The site on this target, a repressor protein from an unclassified Caudoviricetes phage, posed a problem of mixed chemistry. Its helices and connecting loops placed leucine and phenylalanine side chains among many charged and polar groups. A binder to such a surface has to cover nonpolar atoms while accommodating charges of both signs, which are costly to remove from water. The target sequence was: MGFKERFTQLRKELGLTQEQLAEKLGMGYTRTAISAWEVGRNEPSNSDTVKIAEFFGVSTDYLLGKTDIRNIEDEFKTIYSKEIEGLTEEEIKEALEFYKVIKNRRKKEK

The starting design was an antibody Fv with these heavy and light variable domains: VH: QVQLTESGPGLVAPSQSLSITCTVSGFPYPYPAVHWVRQPPGKGLEWLVVIWSPRYADYNSALKSRLSISKDNSKSQVFLKMNSLQTDDTAMYYCARDGDEAYWGQGTTLTVSS VL: DIELTQSPATLSVTPGDSVSLSCRASQSISSYLHWYQQKSHESPRLLIKYASTLESGIPSRFSGSGSGTDFTLSINSVETEDFGMYFCQQDKGNSYTFGGGTKLEIK

Residues were numbered sequentially along each chain, without an antibody numbering scheme, and binder residues are marked as heavy or light. All structures and outcomes described here were computed from predicted complexes, and none was measured.

In the starting model, heavy W52 in CDR-H2 lay against target L14, L16, K24 and F55, while heavy S53 and Y56 hydrogen-bonded to the target backbone. CDR-H1 and the heavy framework reached target R70, D74 and K77, and the light chain faced target E19, Q20, E23 and K24. Each variant was made from, and compared with, the best design so far.

Heavy S53N was annotated as affinity-reducing in the prediction. The original CDR-H2 serine hydrogen-bonded to the backbone of target E54, whereas the asparagine variant could not be placed reliably on the target. Asparagine can also form hydrogen bonds, but its amide is larger and reaches farther than a serine hydroxyl, which may have suited this close approach poorly. The starting design was kept.

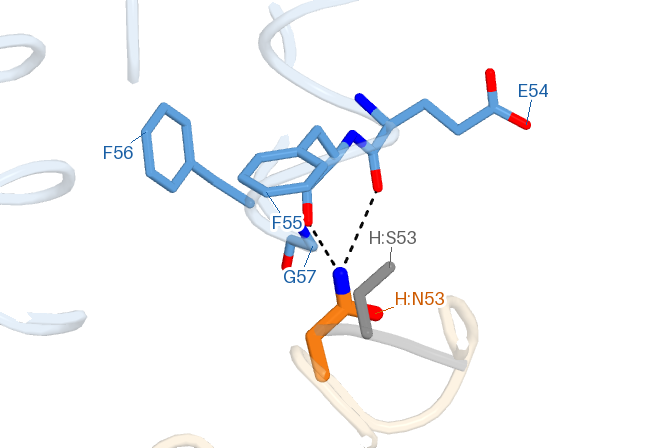
Heavy S53N near target E54, F55, F56 and G57, with the old side chain in gray, the new one in orange and target residues in blue. Here and below, any dashes link polar atoms that lie close in one sampled model; a bond that most other predictions lack is treated as absent in the text.

The heavy P30W and P54A substitutions together enhanced predicted affinity for the target. In CDR-H1, heavy P30 had rested against target R70, and the tryptophan only grazed target E13 and R70. Heavy position 54, in CDR-H2, made no consistent contact as either residue. Elsewhere, heavy Y31 gained a hydrogen bond to target D74, heavy S53 gained one to the backbone of target F55, and heavy D58 formed a salt bridge with target K24. Hydrogen bonds from light Y50 to target Q20 and from the light D91 backbone to target K24 were lost. Proline restricts backbone geometry, so the replacements may have let the loops settle differently, although neither could be credited alone. Both were carried forward.

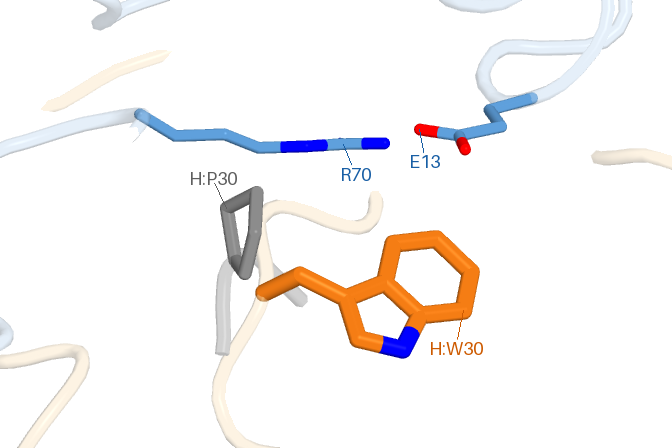
Heavy P30W with target E13 and R70.

With heavy S53L, modelled binding went down sharply. The serine now hydrogen-bonded to the backbone of target E54 and F55, and the leucine variant gave no dependable binding arrangement. A leucine side chain cannot make these bonds, and its branched bulk probably crowded the target backbone as well. The mutation was discarded.

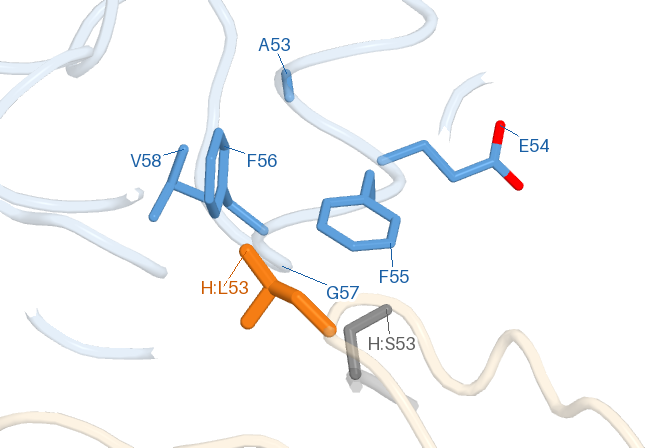
Heavy S53L laid onto the earlier design's pose, beside target residues A53 through V58.

The combination of heavy W52S and light S30Q was classed as strongly affinity-reducing in the prediction. Heavy W52 had covered target L14, L16, K24 and F55, while light S30 in CDR-L1 had no persistent contact. The variant's position on the target was uncertain. Loss of the large indole ring seemed the likelier cause, but this pair could not separate the two effects. Neither mutation was kept.

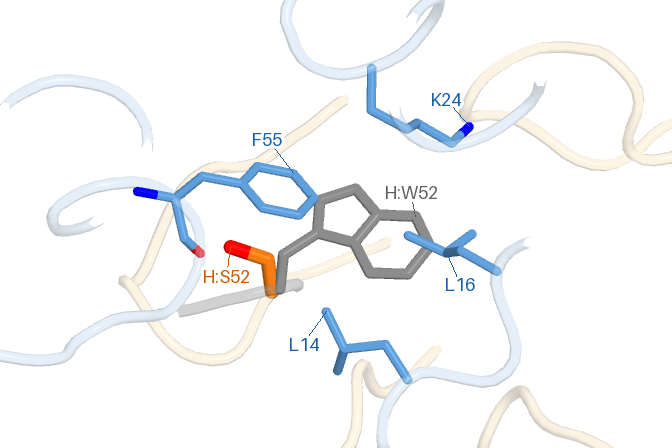
Heavy W52S superimposed on the earlier design's pose, with target L14, L16, K24 and F55.

The heavy S53N and light Y32F substitutions together greatly reduced predicted affinity. Heavy S53 had bonded to the backbone of target E54 and F55. Light Y32, in CDR-L1, had hydrogen-bonded to target T17 and E19 and lain against both residues and target Q20. No reliable complex emerged for the variant. Heavy S53N had already been unfavorable in the starting design, and removing the tyrosine hydroxyl may have added to the cost. The pair was dropped.

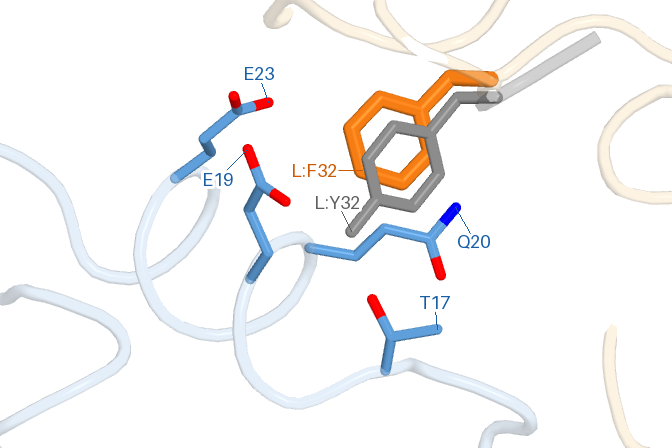
Light Y32F with target T17, E19, Q20 and E23.

For heavy Y29H, computed binding stayed about where it was. This CDR-H1 tyrosine had contacted target D74 in the starting model but had no stable partner in the best design so far, and histidine found none either. Framework residue heavy S74 gained contact with target T78, without evident benefit. Exchanging one polar aromatic ring for another apparently mattered little at a disengaged position, and the tyrosine was retained.

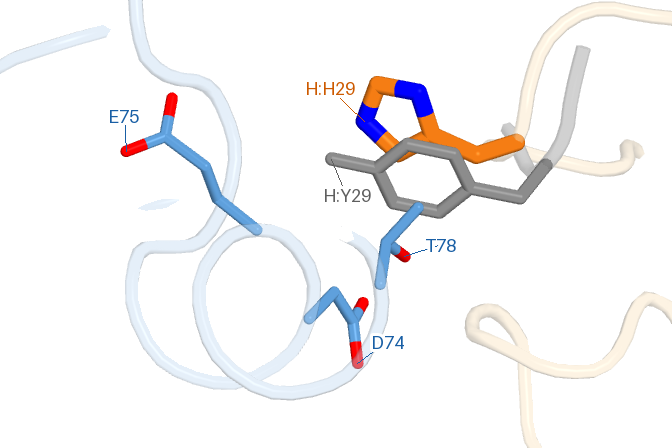
Heavy Y29H with target D74, E75 and T78.

Heavy S53R was predicted to be strongly affinity-reducing. In place of the complex in which serine bonded to the backbone of target E54 and F55, the prediction offered only an uncertain placement. Arginine is a capable hydrogen-bond donor, but its donor groups sit at the end of a long chain. Taken with asparagine and leucine, the result suggested that this position had little room for a larger residue of any polarity. Serine stayed.

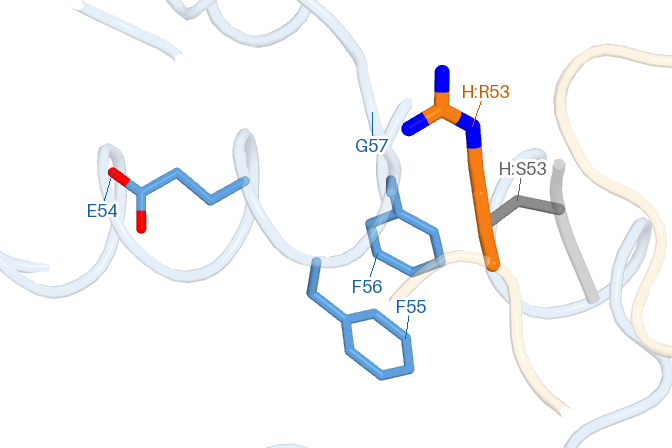
Heavy S53R beside target E54, F55, F56 and G57.

The light K92R substitution enhanced modelled affinity for the target. The CDR-L3 lysine had formed salt bridges with target E19 and E23, and arginine kept the same partners. Heavy S74 also came into contact with target T78. The glutamates lay about one helical turn apart, and the broad guanidinium group may have spanned them with better geometry than the lysine amine, though the contacts alone did not establish this. Light R92 joined heavy W30 and A54 in the best design so far.

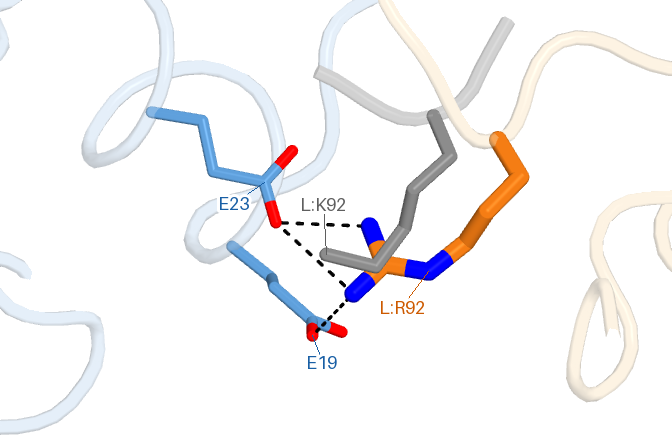
Light K92R with target E19 and E23.

With light Y32Q, predicted binding fell steeply. The tyrosine had supplied hydrogen bonds to target T17 and E19 and close packing that extended to target Q20. The glutamine variant had no well-defined position on the target. Its flexible amide retained hydrogen-bonding capacity but probably could not reproduce the reach and flat surface of the phenol ring. The mutation was rejected.

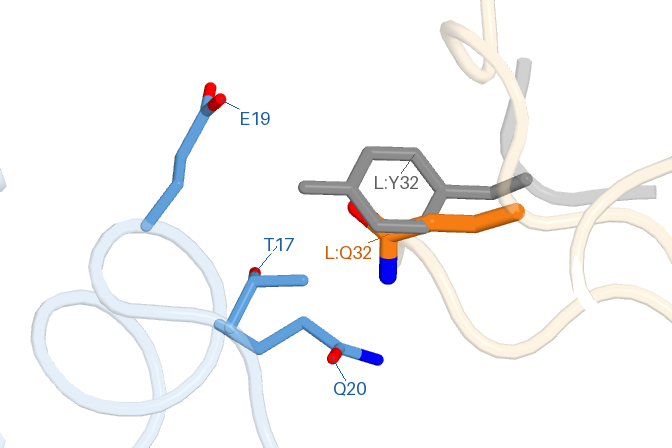
Light Y32Q with target T17, E19 and Q20.

Light Y32F, made alone, was annotated as strongly affinity-reducing in the model. Phenylalanine preserved the ring that had lain against target T17, E19 and Q20, yet the complex could no longer be predicted with confidence. Because only the hydroxyl was removed, its hydrogen bonds to target T17 and E19 were the likely loss. Read alongside the glutamine variant, this implied a need for a polar group held at the tip of a rigid ring. Tyrosine was kept.

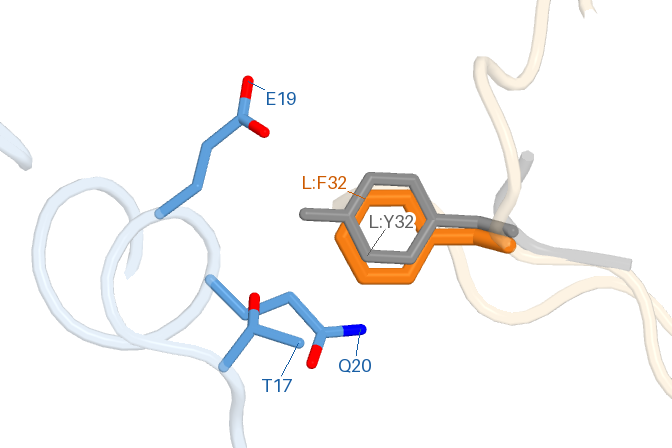
Light Y32F laid onto the earlier design's pose, near target T17, E19 and Q20.

The heavy W52S substitution on its own greatly reduced expected affinity. Tryptophan had spread across target L14, L16, K24 and F55, and the serine variant yielded no trustworthy complex. A small polar side chain presumably could not cover the leucines, the phenylalanine and the hydrocarbon stem of the lysine. The mutation was thus sufficient for a large predicted loss without light S30Q, and it was not retained.

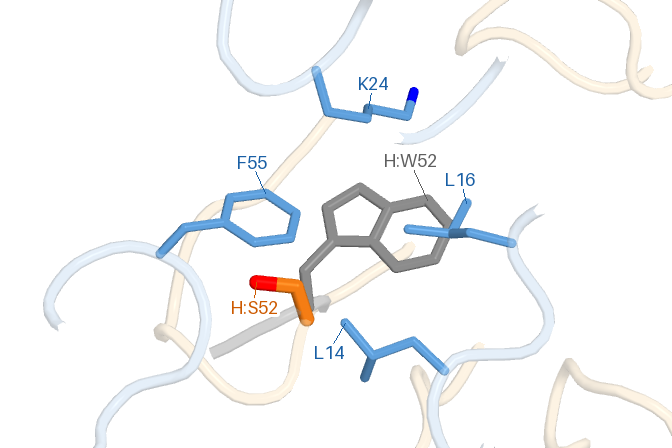
Heavy W52S placed on the earlier design's pose, among target L14, L16, K24 and F55.

With heavy D98S, predicted binding rose substantially. This CDR-H3 residue only brushed target E13 and L14, both before and after, and the other change was a loss of packing between heavy Y29 and target E13. The contacts therefore did not explain the gain. Removing a carboxylate may have relieved repulsion from target E13, or lowered the cost of shielding a charge from water beside target L14. The mutation was carried forward.

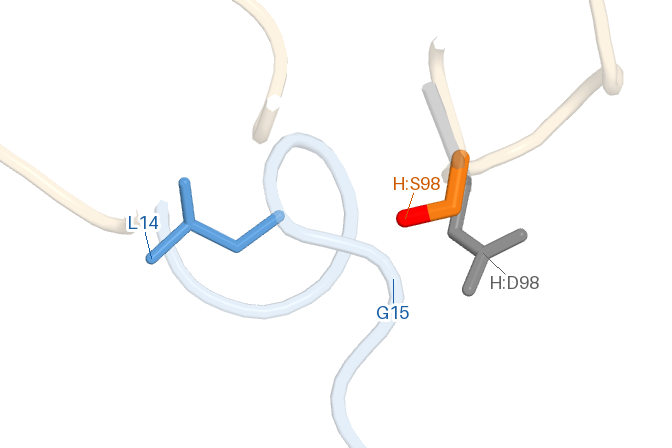
Heavy D98S with target L14 and G15.

The pairing of heavy D100R and light Y96L was computed to be roughly affinity-neutral. Heavy position 100, in CDR-H3, made only glancing contact with target K12 as either aspartate or arginine. Light Y96, in CDR-L3, had skimmed target Q20, and leucine made no lasting contact. Both positions appeared peripheral, even to the extent of tolerating a charge reversal, although opposing effects could have cancelled. Neither mutation was adopted.

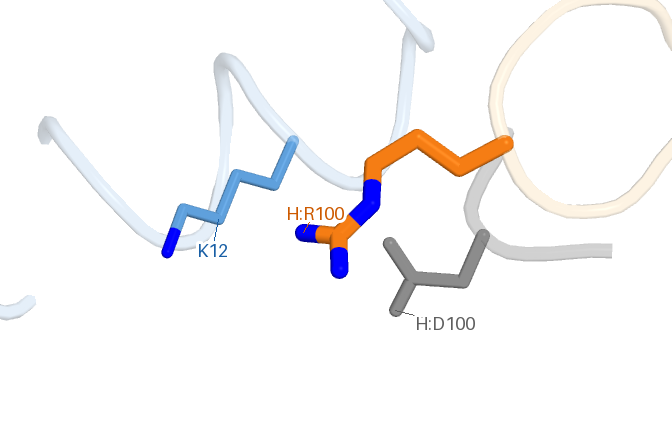
Heavy D100R with target K12.

The light Y96F substitution was approximately neutral with respect to predicted affinity. The tyrosine's marginal contact with target Q20 disappeared, and phenylalanine formed no steady replacement. The same chemical change had been costly at light position 32, which suggested that a tyrosine hydroxyl mattered where it had definite hydrogen-bond partners. The best design so far was unchanged.

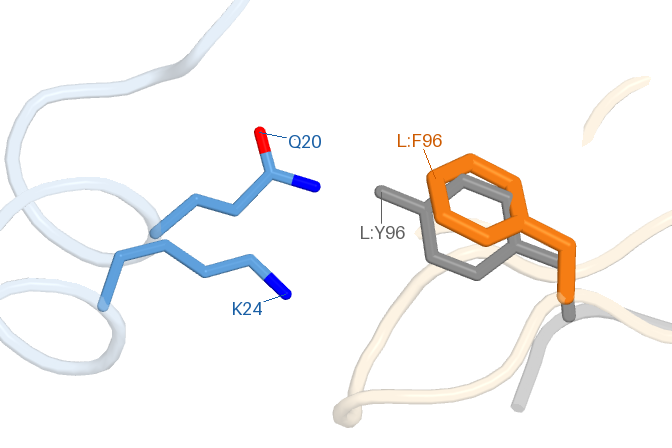
Light Y96F with target Q20 and K24.

For heavy G99Y, modelled binding held about level. The CDR-H3 glycine had lightly touched target K12, E13, L14 and G15, whereas tyrosine packed against target K12 and E13. Contact with these flexible, charged residues may have buried too little nonpolar surface to repay the cost of accommodating the ring. Glycine was retained.

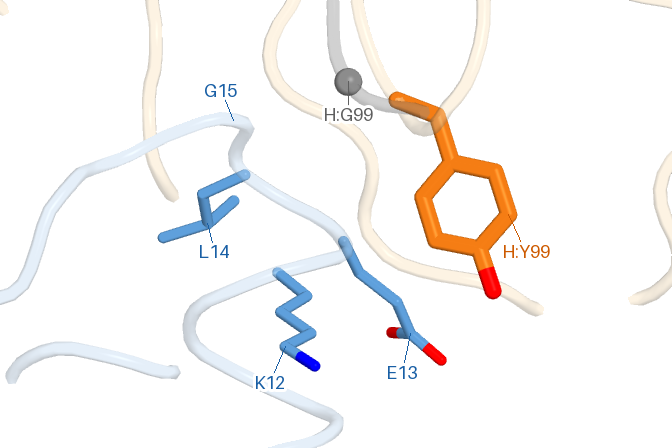
Heavy G99Y with target K12, E13, L14 and G15.

Heavy S53G was predicted to be affinity-reducing. In the best design so far, serine hydrogen-bonded to the backbone of target F55 and lay against target F56. Glycine made only faint contact with target L14, F55 and F56, and new packing between heavy W30 and target E13 did not compensate. Small size alone thus seemed insufficient, and the hydroxyl probably contributed directly. The mutation was not kept.

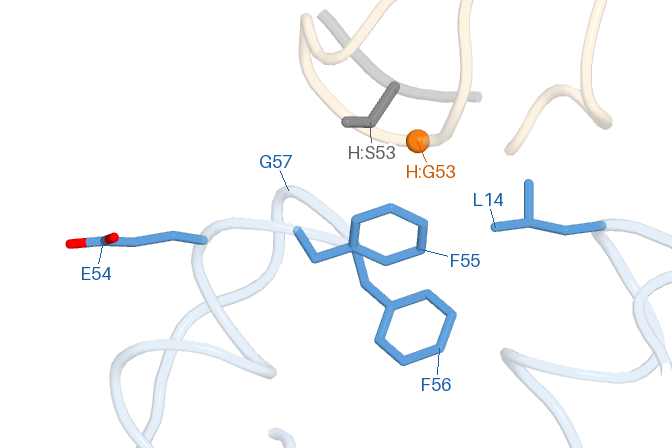
Heavy S53G with target L14, E54, F55, F56 and G57.

The best design overall carried heavy P30W, P54A and D98S together with light K92R. Its interface was modelled with confidence, and its predicted binding was far better than that of the starting design. Its sequence was: VH: QVQLTESGPGLVAPSQSLSITCTVSGFPYWYPAVHWVRQPPGKGLEWLVVIWSARYADYNSALKSRLSISKDNSKSQVFLKMNSLQTDDTAMYYCARSGDEAYWGQGTTLTVSS VL: DIELTQSPATLSVTPGDSVSLSCRASQSISSYLHWYQQKSHESPRLLIKYASTLESGIPSRFSGSGSGTDFTLSINSVETEDFGMYFCQQDRGNSYTFGGGTKLEIK

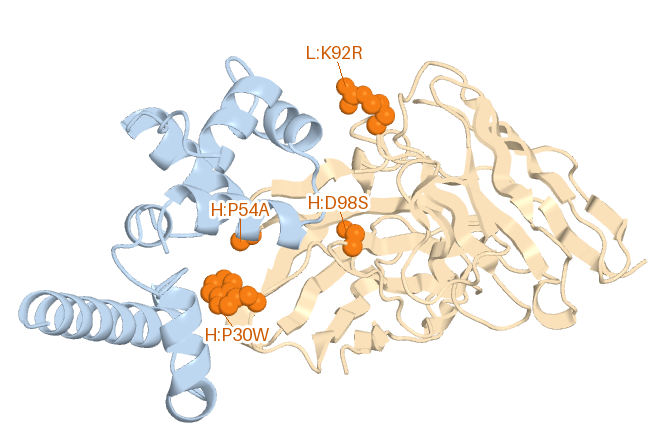
The whole final complex, with the target in pale blue, the binder in pale orange and the side chains that differ from the start as orange spheres.

The predictions favored a binder built around a large aromatic residue, heavy W52, over target L14, L16, K24 and F55, with a small hydroxyl-bearing residue, heavy S53, at the adjacent target backbone. Light position 32 called for tyrosine, with both ring and hydroxyl, against target T17, E19 and Q20. Around these residues the favored design matched charges, with heavy D58 opposite target K24 and arginine preferred to lysine at light position 92, opposite target E19 and E23. Light D91 hydrogen-bonded to target Q20, and heavy Y31 and N73 to target D74, although these positions, like heavy D58, were never varied.

The predictions also favored serine over aspartate at heavy position 98, and tryptophan and alanine, as a pair, over the prolines at heavy positions 30 and 54. The mutations tried at heavy positions 29, 99 and 100 and light position 96 offered no clear predicted benefit. The changes to avoid, on this evidence, were shrinking heavy W52 to a small polar residue, enlarging or removing the side chain of heavy S53, and depriving light Y32 of either its ring or its hydroxyl.